# An antibody Fv against a Dialister VCBS repeat-containing protein

A tryptophan on a surface loop was the landmark of the site we followed on a VCBS repeat-containing protein from Dialister. The binder was an antibody Fv. Every structure and outcome here came from a computer prediction of the interface, and none from an experiment.

The target, possibly a single domain of the protein: MSHTGKITAVLAGLAFLSGGLSASASDGMHYVAAENRFLGPEISCELSEEAGDTAVKTALIEGLEIPQKELSGTRWYYDYVDLSGTGERDVLALLSGPWFSGTGGDTLVWLVSDGNGWKVHQTLTLVRSPVIAADLSGNGRKSLIVYRAGGGTRGMWVELDQVQQENDEYLFTTVNDGVKAPDLGTLKGTALFADDMILDQMTGSYKTLG

The starting antibody: VH: QVQLQESGPGLVAPSQSLSITCTVSGFSLILFEINWVRQPPGKGLEWLGMILSGRLTFYNSALKSRLSISKDNSKSQVFLKMNSLHTDDTARYYCARGYMPQINYWGQGTTVTVSS VL: DIVLTQSPASLSASVGETVTITCRASGNINKYLAWYQQKQGKSPQLLVYYFDKRADGVPSRFSGSGSGTQYSLKINSLQPDDFGSYYCQHTSQTITFGGGTKLEIK

The predicted pose of the binder on its target:
Amino acid sequence: MSHTGKITAVLAGLAFLSGGLSASASDGMHYVAAENRFLGPEISCELSEEAGDTAVKTALIEGLEIPQKELSGTRWYYDYVDLSGTGERDVLALLSGPWFSGTGGDTLVWLVSDGNGWKVHQTLTLVRSPVIAADLSGNGRKSLIVYRAGGGTRGMWVELDQVQQENDEYLFTTVNDGVKAPDLGTLKGTALFADDMILDQMTGSYKTLG
Amino acid sequence: QVQLQESGPGLVAPSQSLSITCTVSGFSLILFEINWVRQPPGKGLEWLGMILSGRLTFYNSALKSRLSISKDNSKSQVFLKMNSLHTDDTARYYCARGYMPQINYWGQGTTVTVSS
Amino acid sequence: DIVLTQSPASLSASVGETVTITCRASGNINKYLAWYQQKQGKSPQLLVYYFDKRADGVPSRFSGSGSGTQYSLKINSLQPDDFGSYYCQHTSQTITFGGGTKLEIK
């Protein structure tokens, strides 16, 4: 069951631990403590799943050919999310560690059901949490809005839209090469992986693939 | 097993365009990124650019105006195009598979000589 | 963009010696550094990633170290097969290689 719930209690805890998030949300903006970022009032926050789904974990390890020695060093966060608008949920997983990360970000993985478990459908590198899922077209099919920065490059929010391929499958692609970004102040959507990942690292309170 | 094979023109005249095809097997271009790297004779490695699963591309800033990377997922092929060639573009050209932060599978490379 | 400066540019050493190659980044790269070996006439091969993790099949006589902007590759007890060129590499939104170090037999 996904956590599409209220951020109110979580934000209070997150705000004090990151030190920079004691600021009020009086103008309707939300902070994500791990990113110290302002999100608009119509963007709800969803924490990642606390328990490691074994089928998701197995699909990640096998589908991405992850070396055995990297499993314990790979942190992962995941959420169930309705990307098609049909009510059927997919998995988005964010992987961080020596195999999957650089100064430009981490690796996002899209998994779809294959009837017996999960199958890796697409990977997207250079992704930072949170990942905002939003129905920009109004037809239920979600776009992703992600923040890209690093390597001296100026940060910006980038839109990734689902584009249907010749085989009828959808893939996330960039609509604009970092030019068109939705106004986060009015955007309606869900910020996935809204965990305080800095706090998780400090306390050792995170999942690994090991 | 993971394999990458470059196929290019060998000899090209200055001011013309270079086209190289990387044919891959043993993995899906939807799951892994492909990098292009070149090495002039007797010199070091120079990264040219990469193409990600979602067709997002990144290029070496010094060469960006002359480079284009594209792919055909169904044919398992990645394409490098470079315009306005100079003799300094003479090099061995590699395609290589990687995840950040490393490139762990390399093709054998193909040599391109730019000469009149 | 991050610039990687390798030193020395070339190095002569005998079988059995221990050598160290350095890579300096123009800014903090937080241990996101890889090392590659390229033997004459061959493609590069990954040796080390994330500053000190050896790729599969790489002998333990190769070791990486460093932090911040300063990184090193150490090769203990050089073997004949170790002579060739070595490159450091960093990944951000783009990829940067160091200028290389040629290791030759003395």

Numbering ran sequentially along each chain, with no antibody scheme applied. At the start, the tryptophan, target Trp99, lay against heavy-chain Pro101 and Gln102 and light-chain Tyr49. The heavy chain also covered the target strand from Val120 to Leu126, while the light chain reached the helical target residues Lys69 and Glu70. Each step was built on the best design so far, the reference, and compared with it.

1. Given light-chain K53H, the variant was expected to surpass the reference in binding the target. The lysine, in CDR-L2, had rested against target Pro98. Histidine kept that contact and also reached target Glu70, so its compact ring may have fitted better between the two. Elsewhere, light-chain Gln93 gained a hydrogen bond to target Thr153, and light-chain Asp56 lost its salt bridge to target Lys69. This variant became the reference.

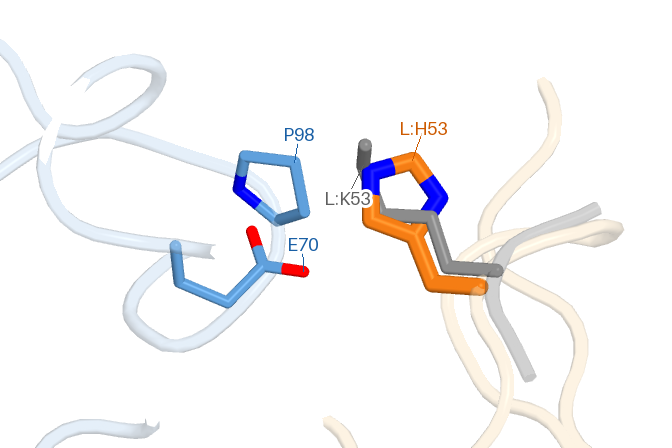
Light-chain K53H beside target Glu70 and Pro98, with the old side chain gray, the new one orange and target residues blue. These views use one predicted model apiece and draw its polar contacts as dashes; some don't hold up in repeat predictions, and the text doesn't count them.

2. The predicted consequence of heavy-chain S53N with light-chain Y49W was greatly weakened binding. The serine had hydrogen-bonded to target Gln122 and the Thr123 backbone. The tyrosine, a framework residue, had hydrogen-bonded to target Glu70 and leaned on Pro98 and Trp99. Both replacements were larger, but the variant could not be placed reliably on the target, so crowding remained a guess. Neither was kept.

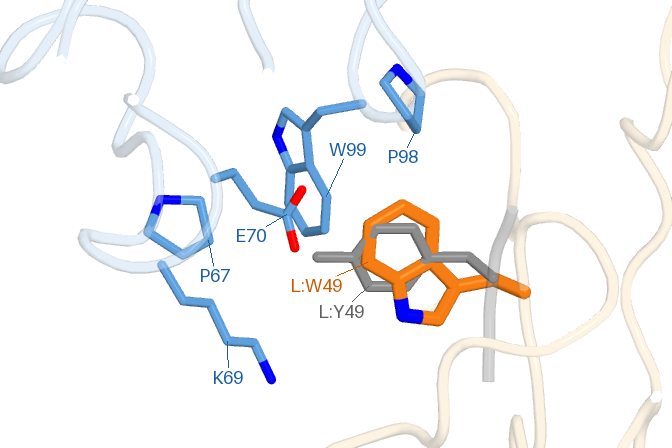
Light-chain Y49W with target Glu70, Pro98 and Trp99.

3. For heavy-chain I30L with L31S, much weaker binding was computed. In CDR-H1, the new leucine still touched target Leu171, and the serine kept the backbone hydrogen bond to target Thr123, but both positions lost their packing against target Gln122. Thinner nonpolar cover over this strand may have been costly, as may a new close approach between heavy-chain Asp72 and target Glu166, both negative. The reference stood.

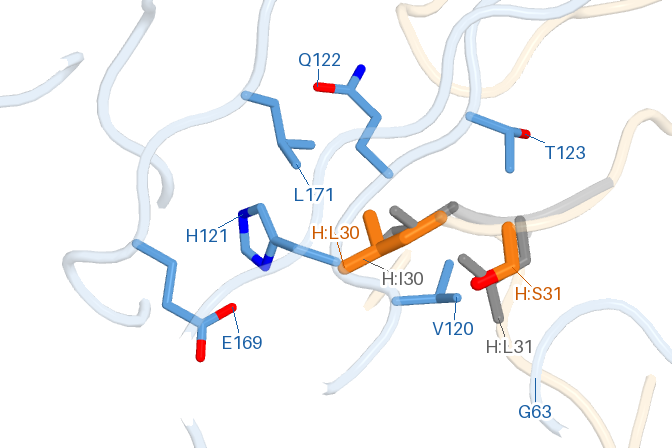
Heavy-chain I30L and L31S with target Val120, Gln122, Thr123 and Leu171.

4. Versus the reference, the light-chain Q93N variant was predicted to be about as good a binder. The glutamine, in CDR-L3, had hydrogen-bonded to target Thr153 and the Ala149 backbone. The shorter asparagine gave up Thr153 but bonded to the backbones of target Ala149 and Gly150, apparently an even trade. Glutamine stayed.

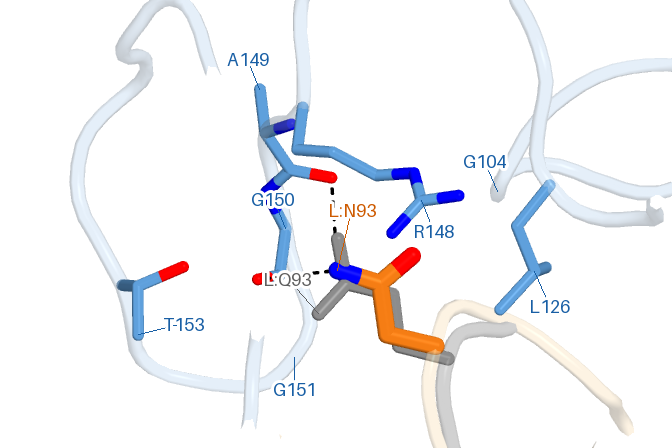
Light-chain Q93N near target Ala149, Gly150, Gly151 and Thr153.

5. With heavy-chain S53T and light-chain Y49H, the modelled complex formed about as readily. Threonine kept serine's hydrogen bond to the target Thr123 backbone and packed there, but lost the bond to target Gln122. Histidine, like tyrosine, bonded to target Glu70 and lay against Pro98 and Trp99. A small hydroxyl side chain and a polar ring seemed to preserve the essentials, and the reference was unchanged.

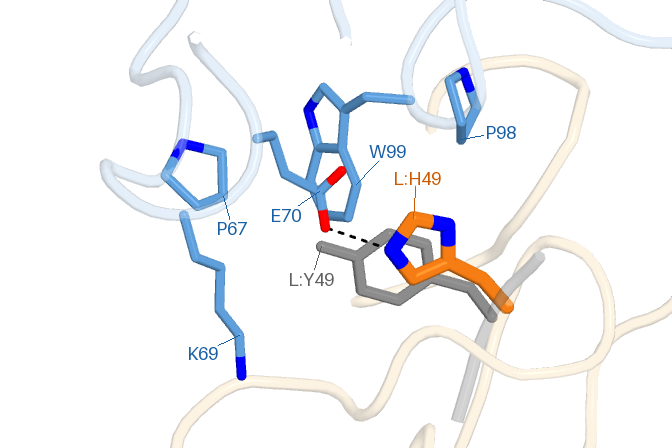
Light-chain Y49H beside target Glu70, Pro98 and Trp99.

6. Given heavy-chain Y99S and light-chain Y49F, the variant was expected to roughly equal the reference. The heavy-chain tyrosine had touched target Trp99 and Phe100; serine let go of Phe100 but added a hydrogen bond to Trp99. Phenylalanine kept the light-chain ring's packing without the hydroxyl that had bonded to target Glu70. That bond looked dispensable, unless the two changes offset each other. Neither was carried forward.

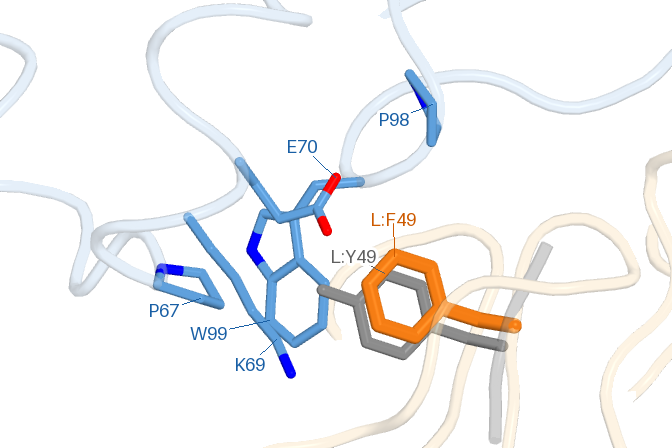
Light-chain Y49F beside target Glu70, Pro98 and Trp99.

7. Heavy-chain Y105E with light-chain D56Y resulted in weakened predicted binding. The original tyrosine had only grazed target Glu65, and the aspartate target Pro67 and Lys69. Neither replacement found a lasting contact. Hydrogen bonds also disappeared from heavy-chain Gln102 to the target Trp99 backbone and from light-chain Gln93 to target Thr153, so the cost may have been indirect. Both substitutions were dropped.

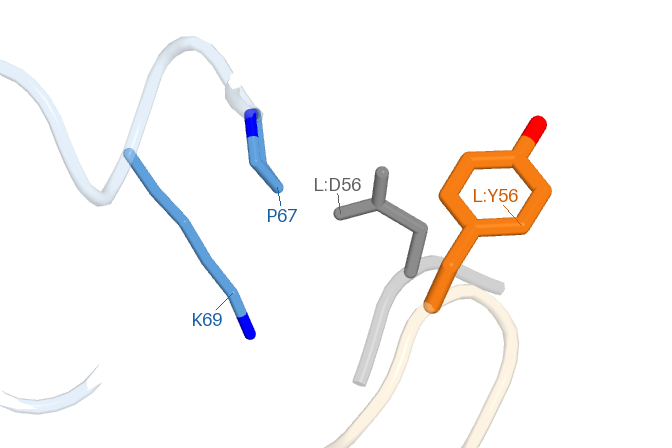
Light-chain D56Y with target Pro67 and Lys69.

8. For heavy-chain L31D with light-chain Y50W, the computation gave far weaker binding. The leucine had covered target Gln122, its backbone bonded to Thr123, and the tyrosine had rested on target Pro98. No dependable arrangement emerged for the variant. A charge in place of nonpolar packing, or a bulkier ring against the proline, could have been responsible. The reference remained.

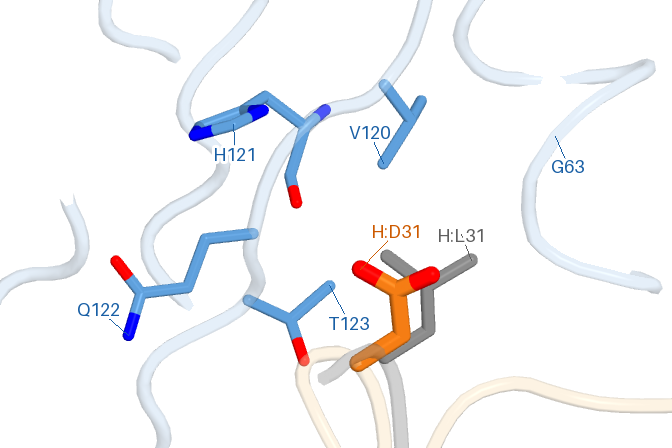
Heavy-chain L31D, with the variant laid onto the earlier design's pose, near target Val120, Gln122 and Thr123.

9. Against the reference, the light-chain S92F variant was predicted to be much the weaker binder. The serine had only brushed target Thr103, Gly104, Leu126 and Gly151. Phenylalanine pressed against target Thr103, Gly104 and Gly150, while hydrogen bonds were lost from heavy-chain Glu33 to target Thr125 and from the heavy-chain Gly54 backbone to target Thr173. A large ring between these glycine-rich loops plausibly shifted the antibody. Serine was retained.

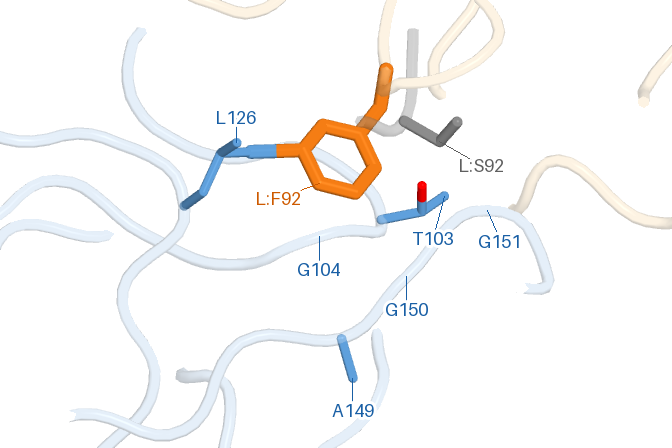
Light-chain S92F among target Thr103, Gly104, Gly150 and Gly151.

10. Upon heavy-chain M100G and P101R, the complex was predicted to form more readily. In CDR-H3, methionine had touched target Leu126, and proline target Ser101. Glycine merely skimmed target Trp99, but arginine stretched across target Phe100, Ser101, Thr125 and Leu126, and its backbone bonded to that of Trp99. A freer loop may have let one long side chain do the work of both old residues, outweighing the hydrogen bonds lost at heavy-chain Gly54 and Gln102. The pair entered the reference together.

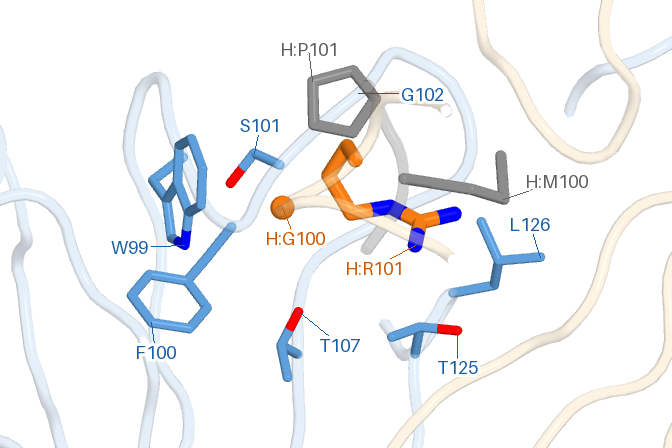
Heavy-chain M100G and P101R with target Trp99, Phe100, Ser101, Thr125 and Leu126.

11. Given heavy-chain Y99L, binding was expected to roughly match the reference. Tyrosine had lain against target Trp99, whereas leucine met target Leu64 and Phe100. Heavy-chain Asn104 picked up the tryptophan, and heavy-chain Arg101 lost its packing on target Phe100 and Ser101. Contact seemed simply redistributed over this nonpolar patch, and tyrosine stayed.

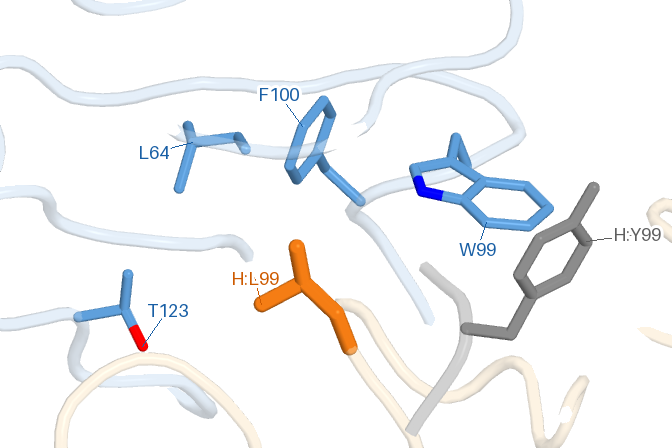
Heavy-chain Y99L, with the old binder laid onto the new pose, near target Leu64, Trp99 and Phe100.

12. The modelled consequence of light-chain Y50L with S92T was sharply weakened binding. Leucine still met target Pro98, as tyrosine had. The serine by now touched target Thr103 and hydrogen-bonded to the Gly151 backbone, but threonine only leaned on Gly151. Light-chain His53 and His90 also lost their hydrogen bonds to target Glu70 and Thr103, respectively. Either branched side chain may have unsettled its neighbours, and both were discarded.

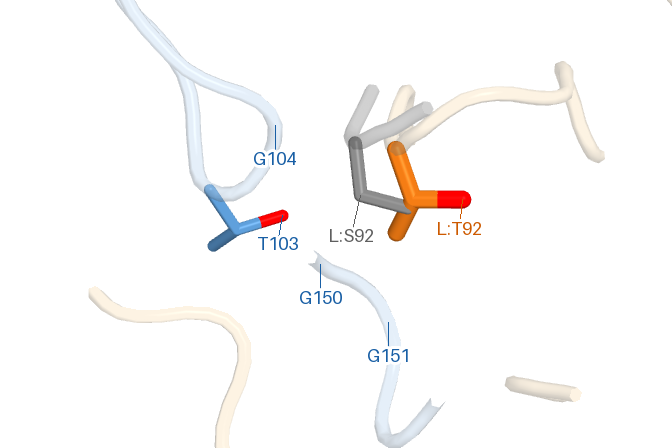
Light-chain S92T among target Thr103, Gly104, Gly150 and Gly151.

13. For heavy-chain L31I with light-chain Y32R, weaker binding was computed. Isoleucine shifted the packing from target Gln122 to Val120 and Thr123, keeping the backbone hydrogen bond. In CDR-L1, tyrosine had spanned target Ser101, Gly102 and Thr103, while arginine reached only Gly102. A flexible, charged side chain may have suited that uncharged loop poorly, though the pairing left the cause open. The reference held.

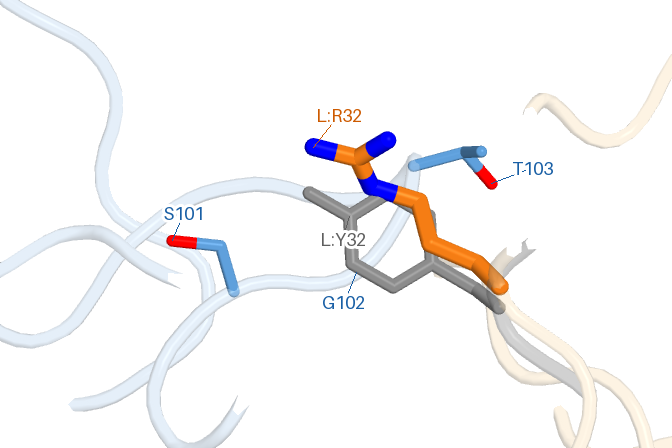
Light-chain Y32R beside target Ser101, Gly102 and Thr103.

14. Versus the reference, the variant with heavy-chain L31Y and light-chain S92R was predicted to be a far weaker binder. The leucine had sat against target Gln122, and the serine between target Thr103 and Gly151. The new complex was too uncertain for its contacts to be read, although trouble from bulk at light-chain position 92 would have agreed with step 9. Neither substitution was kept.

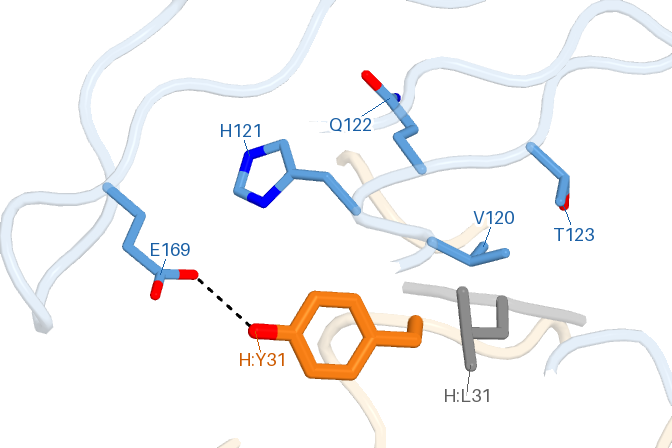
Heavy-chain L31Y near target Val120, Gln122 and Thr123.

15. With heavy-chain L56F and light-chain Y32S, the modelled complex formed about as readily as before. Phenylalanine kept leucine's contacts with target Arg148 and Thr174 and added Leu160. Serine scarcely reached target Ser101 to Thr103, which tyrosine had covered. A gain on one side may have balanced a loss on the other, or both may have mattered little. The reference did not change.

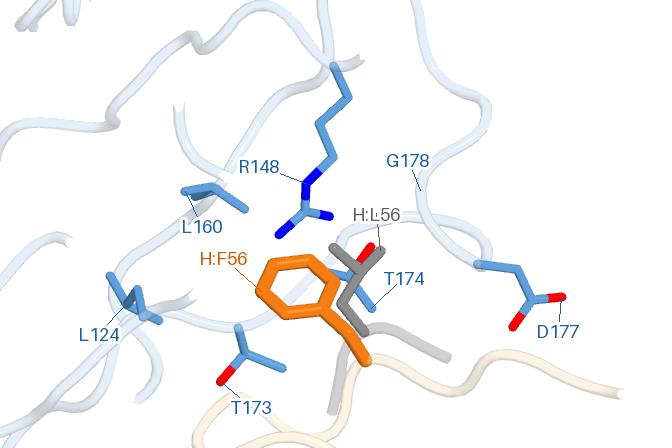
Heavy-chain L56F with target Arg148, Leu160 and Thr174.

16. Given heavy-chain L52V and light-chain H53R, the variant was expected to fall short of the reference. Arginine kept target Pro98 and turned histidine's hydrogen bond with target Glu70 into a salt bridge. Valine lost leucine's faint touch on target Leu126. Nearby, CDR-H2 gained contacts with target Gln122, Gln165 and Thr173, but lost a backbone bond to Thr174 and packing on Arg148. These mixed changes did not clearly explain the result, and the pair was set aside.

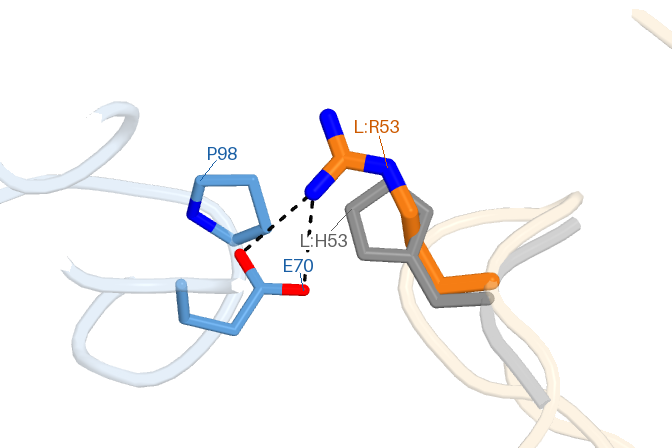
Light-chain H53R beside target Glu70 and Pro98.

17. The predicted consequence of heavy-chain L31I with G54D was strengthened binding. Isoleucine again traded target Gln122 for Val120 and Thr123, and heavy-chain Ile30 gained a backbone bond to that threonine. Glycine had offered only a backbone hydrogen bond to target Thr174. Aspartate kept it, bonded further to Thr174, settled against target Leu124, Leu160 and Thr173, and formed a salt bridge with target Arg148. That charge pairing was a plausible contributor, but neither substitution was tested alone. Both were kept.

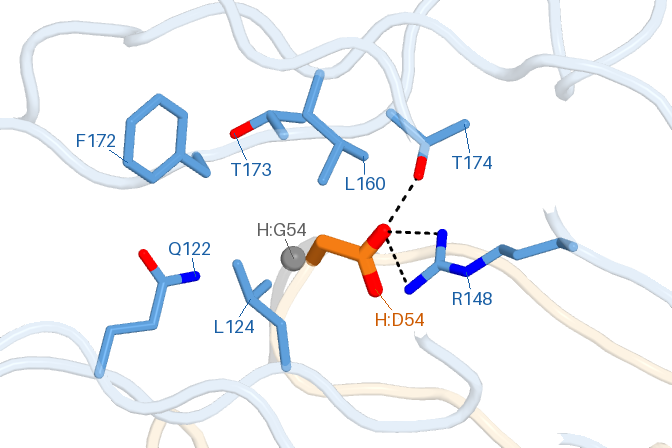
Heavy-chain G54D with target Leu124, Arg148, Leu160, Thr173 and Thr174.

That variant was the best overall, with far better predicted binding than the start. It carried light-chain K53H and heavy-chain L31I, G54D, M100G and P101R.

The final antibody: VH: QVQLQESGPGLVAPSQSLSITCTVSGFSLIIFEINWVRQPPGKGLEWLGMILSDRLTFYNSALKSRLSISKDNSKSQVFLKMNSLHTDDTARYYCARGYGRQINYWGQGTTVTVSS VL: DIVLTQSPASLSASVGETVTITCRASGNINKYLAWYQQKQGKSPQLLVYYFDHRADGVPSRFSGSGSGTQYSLKINSLQPDDFGSYYCQHTSQTITFGGGTKLEIK

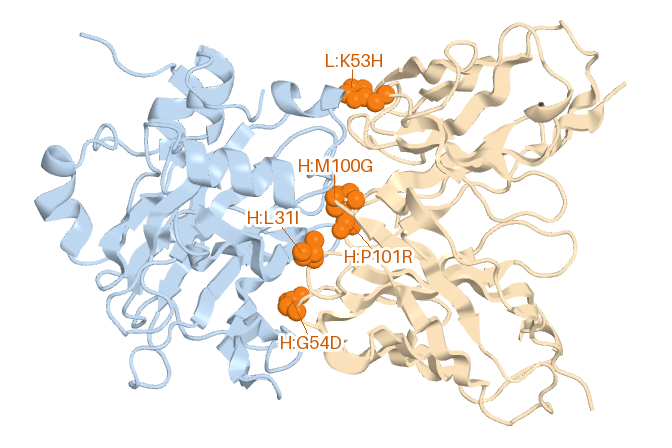
The whole final complex, with the target pale blue, the binder pale orange and the side chains that differ from the start as orange spheres.

So what did this target want? Along its Val120 to Leu126 strand, the predictions favored aliphatic side chains at heavy-chain positions 30 and 31, supported by hydrogen bonds from heavy-chain Glu33 and a small hydroxyl residue at heavy-chain 53. With isoleucine at 31, they favored an aspartate at heavy-chain 54, facing target Arg148. In CDR-H3, they favored heavy-chain Gly100 and Arg101 together, linking the target's tryptophan loop to that strand, while heavy-chain Arg97 paired with target Glu65.

On the light-chain side, the predictions favored histidine at 53 against target Glu70 and Pro98, a single aromatic ring at 49 against target Trp99, and a small serine at 92. Light-chain Tyr32 and Tyr50 completed the cover of the target loop.

The clearest thing to avoid was bulk at light-chain 92. Other warnings came only from paired substitutions: serine, aspartate or tyrosine at heavy-chain 31, tryptophan at light-chain 49, replacement of light-chain Tyr50, and arginine at light-chain 32 or 53. Throughout, a new contact had to be weighed against what it displaced elsewhere in the predicted interface.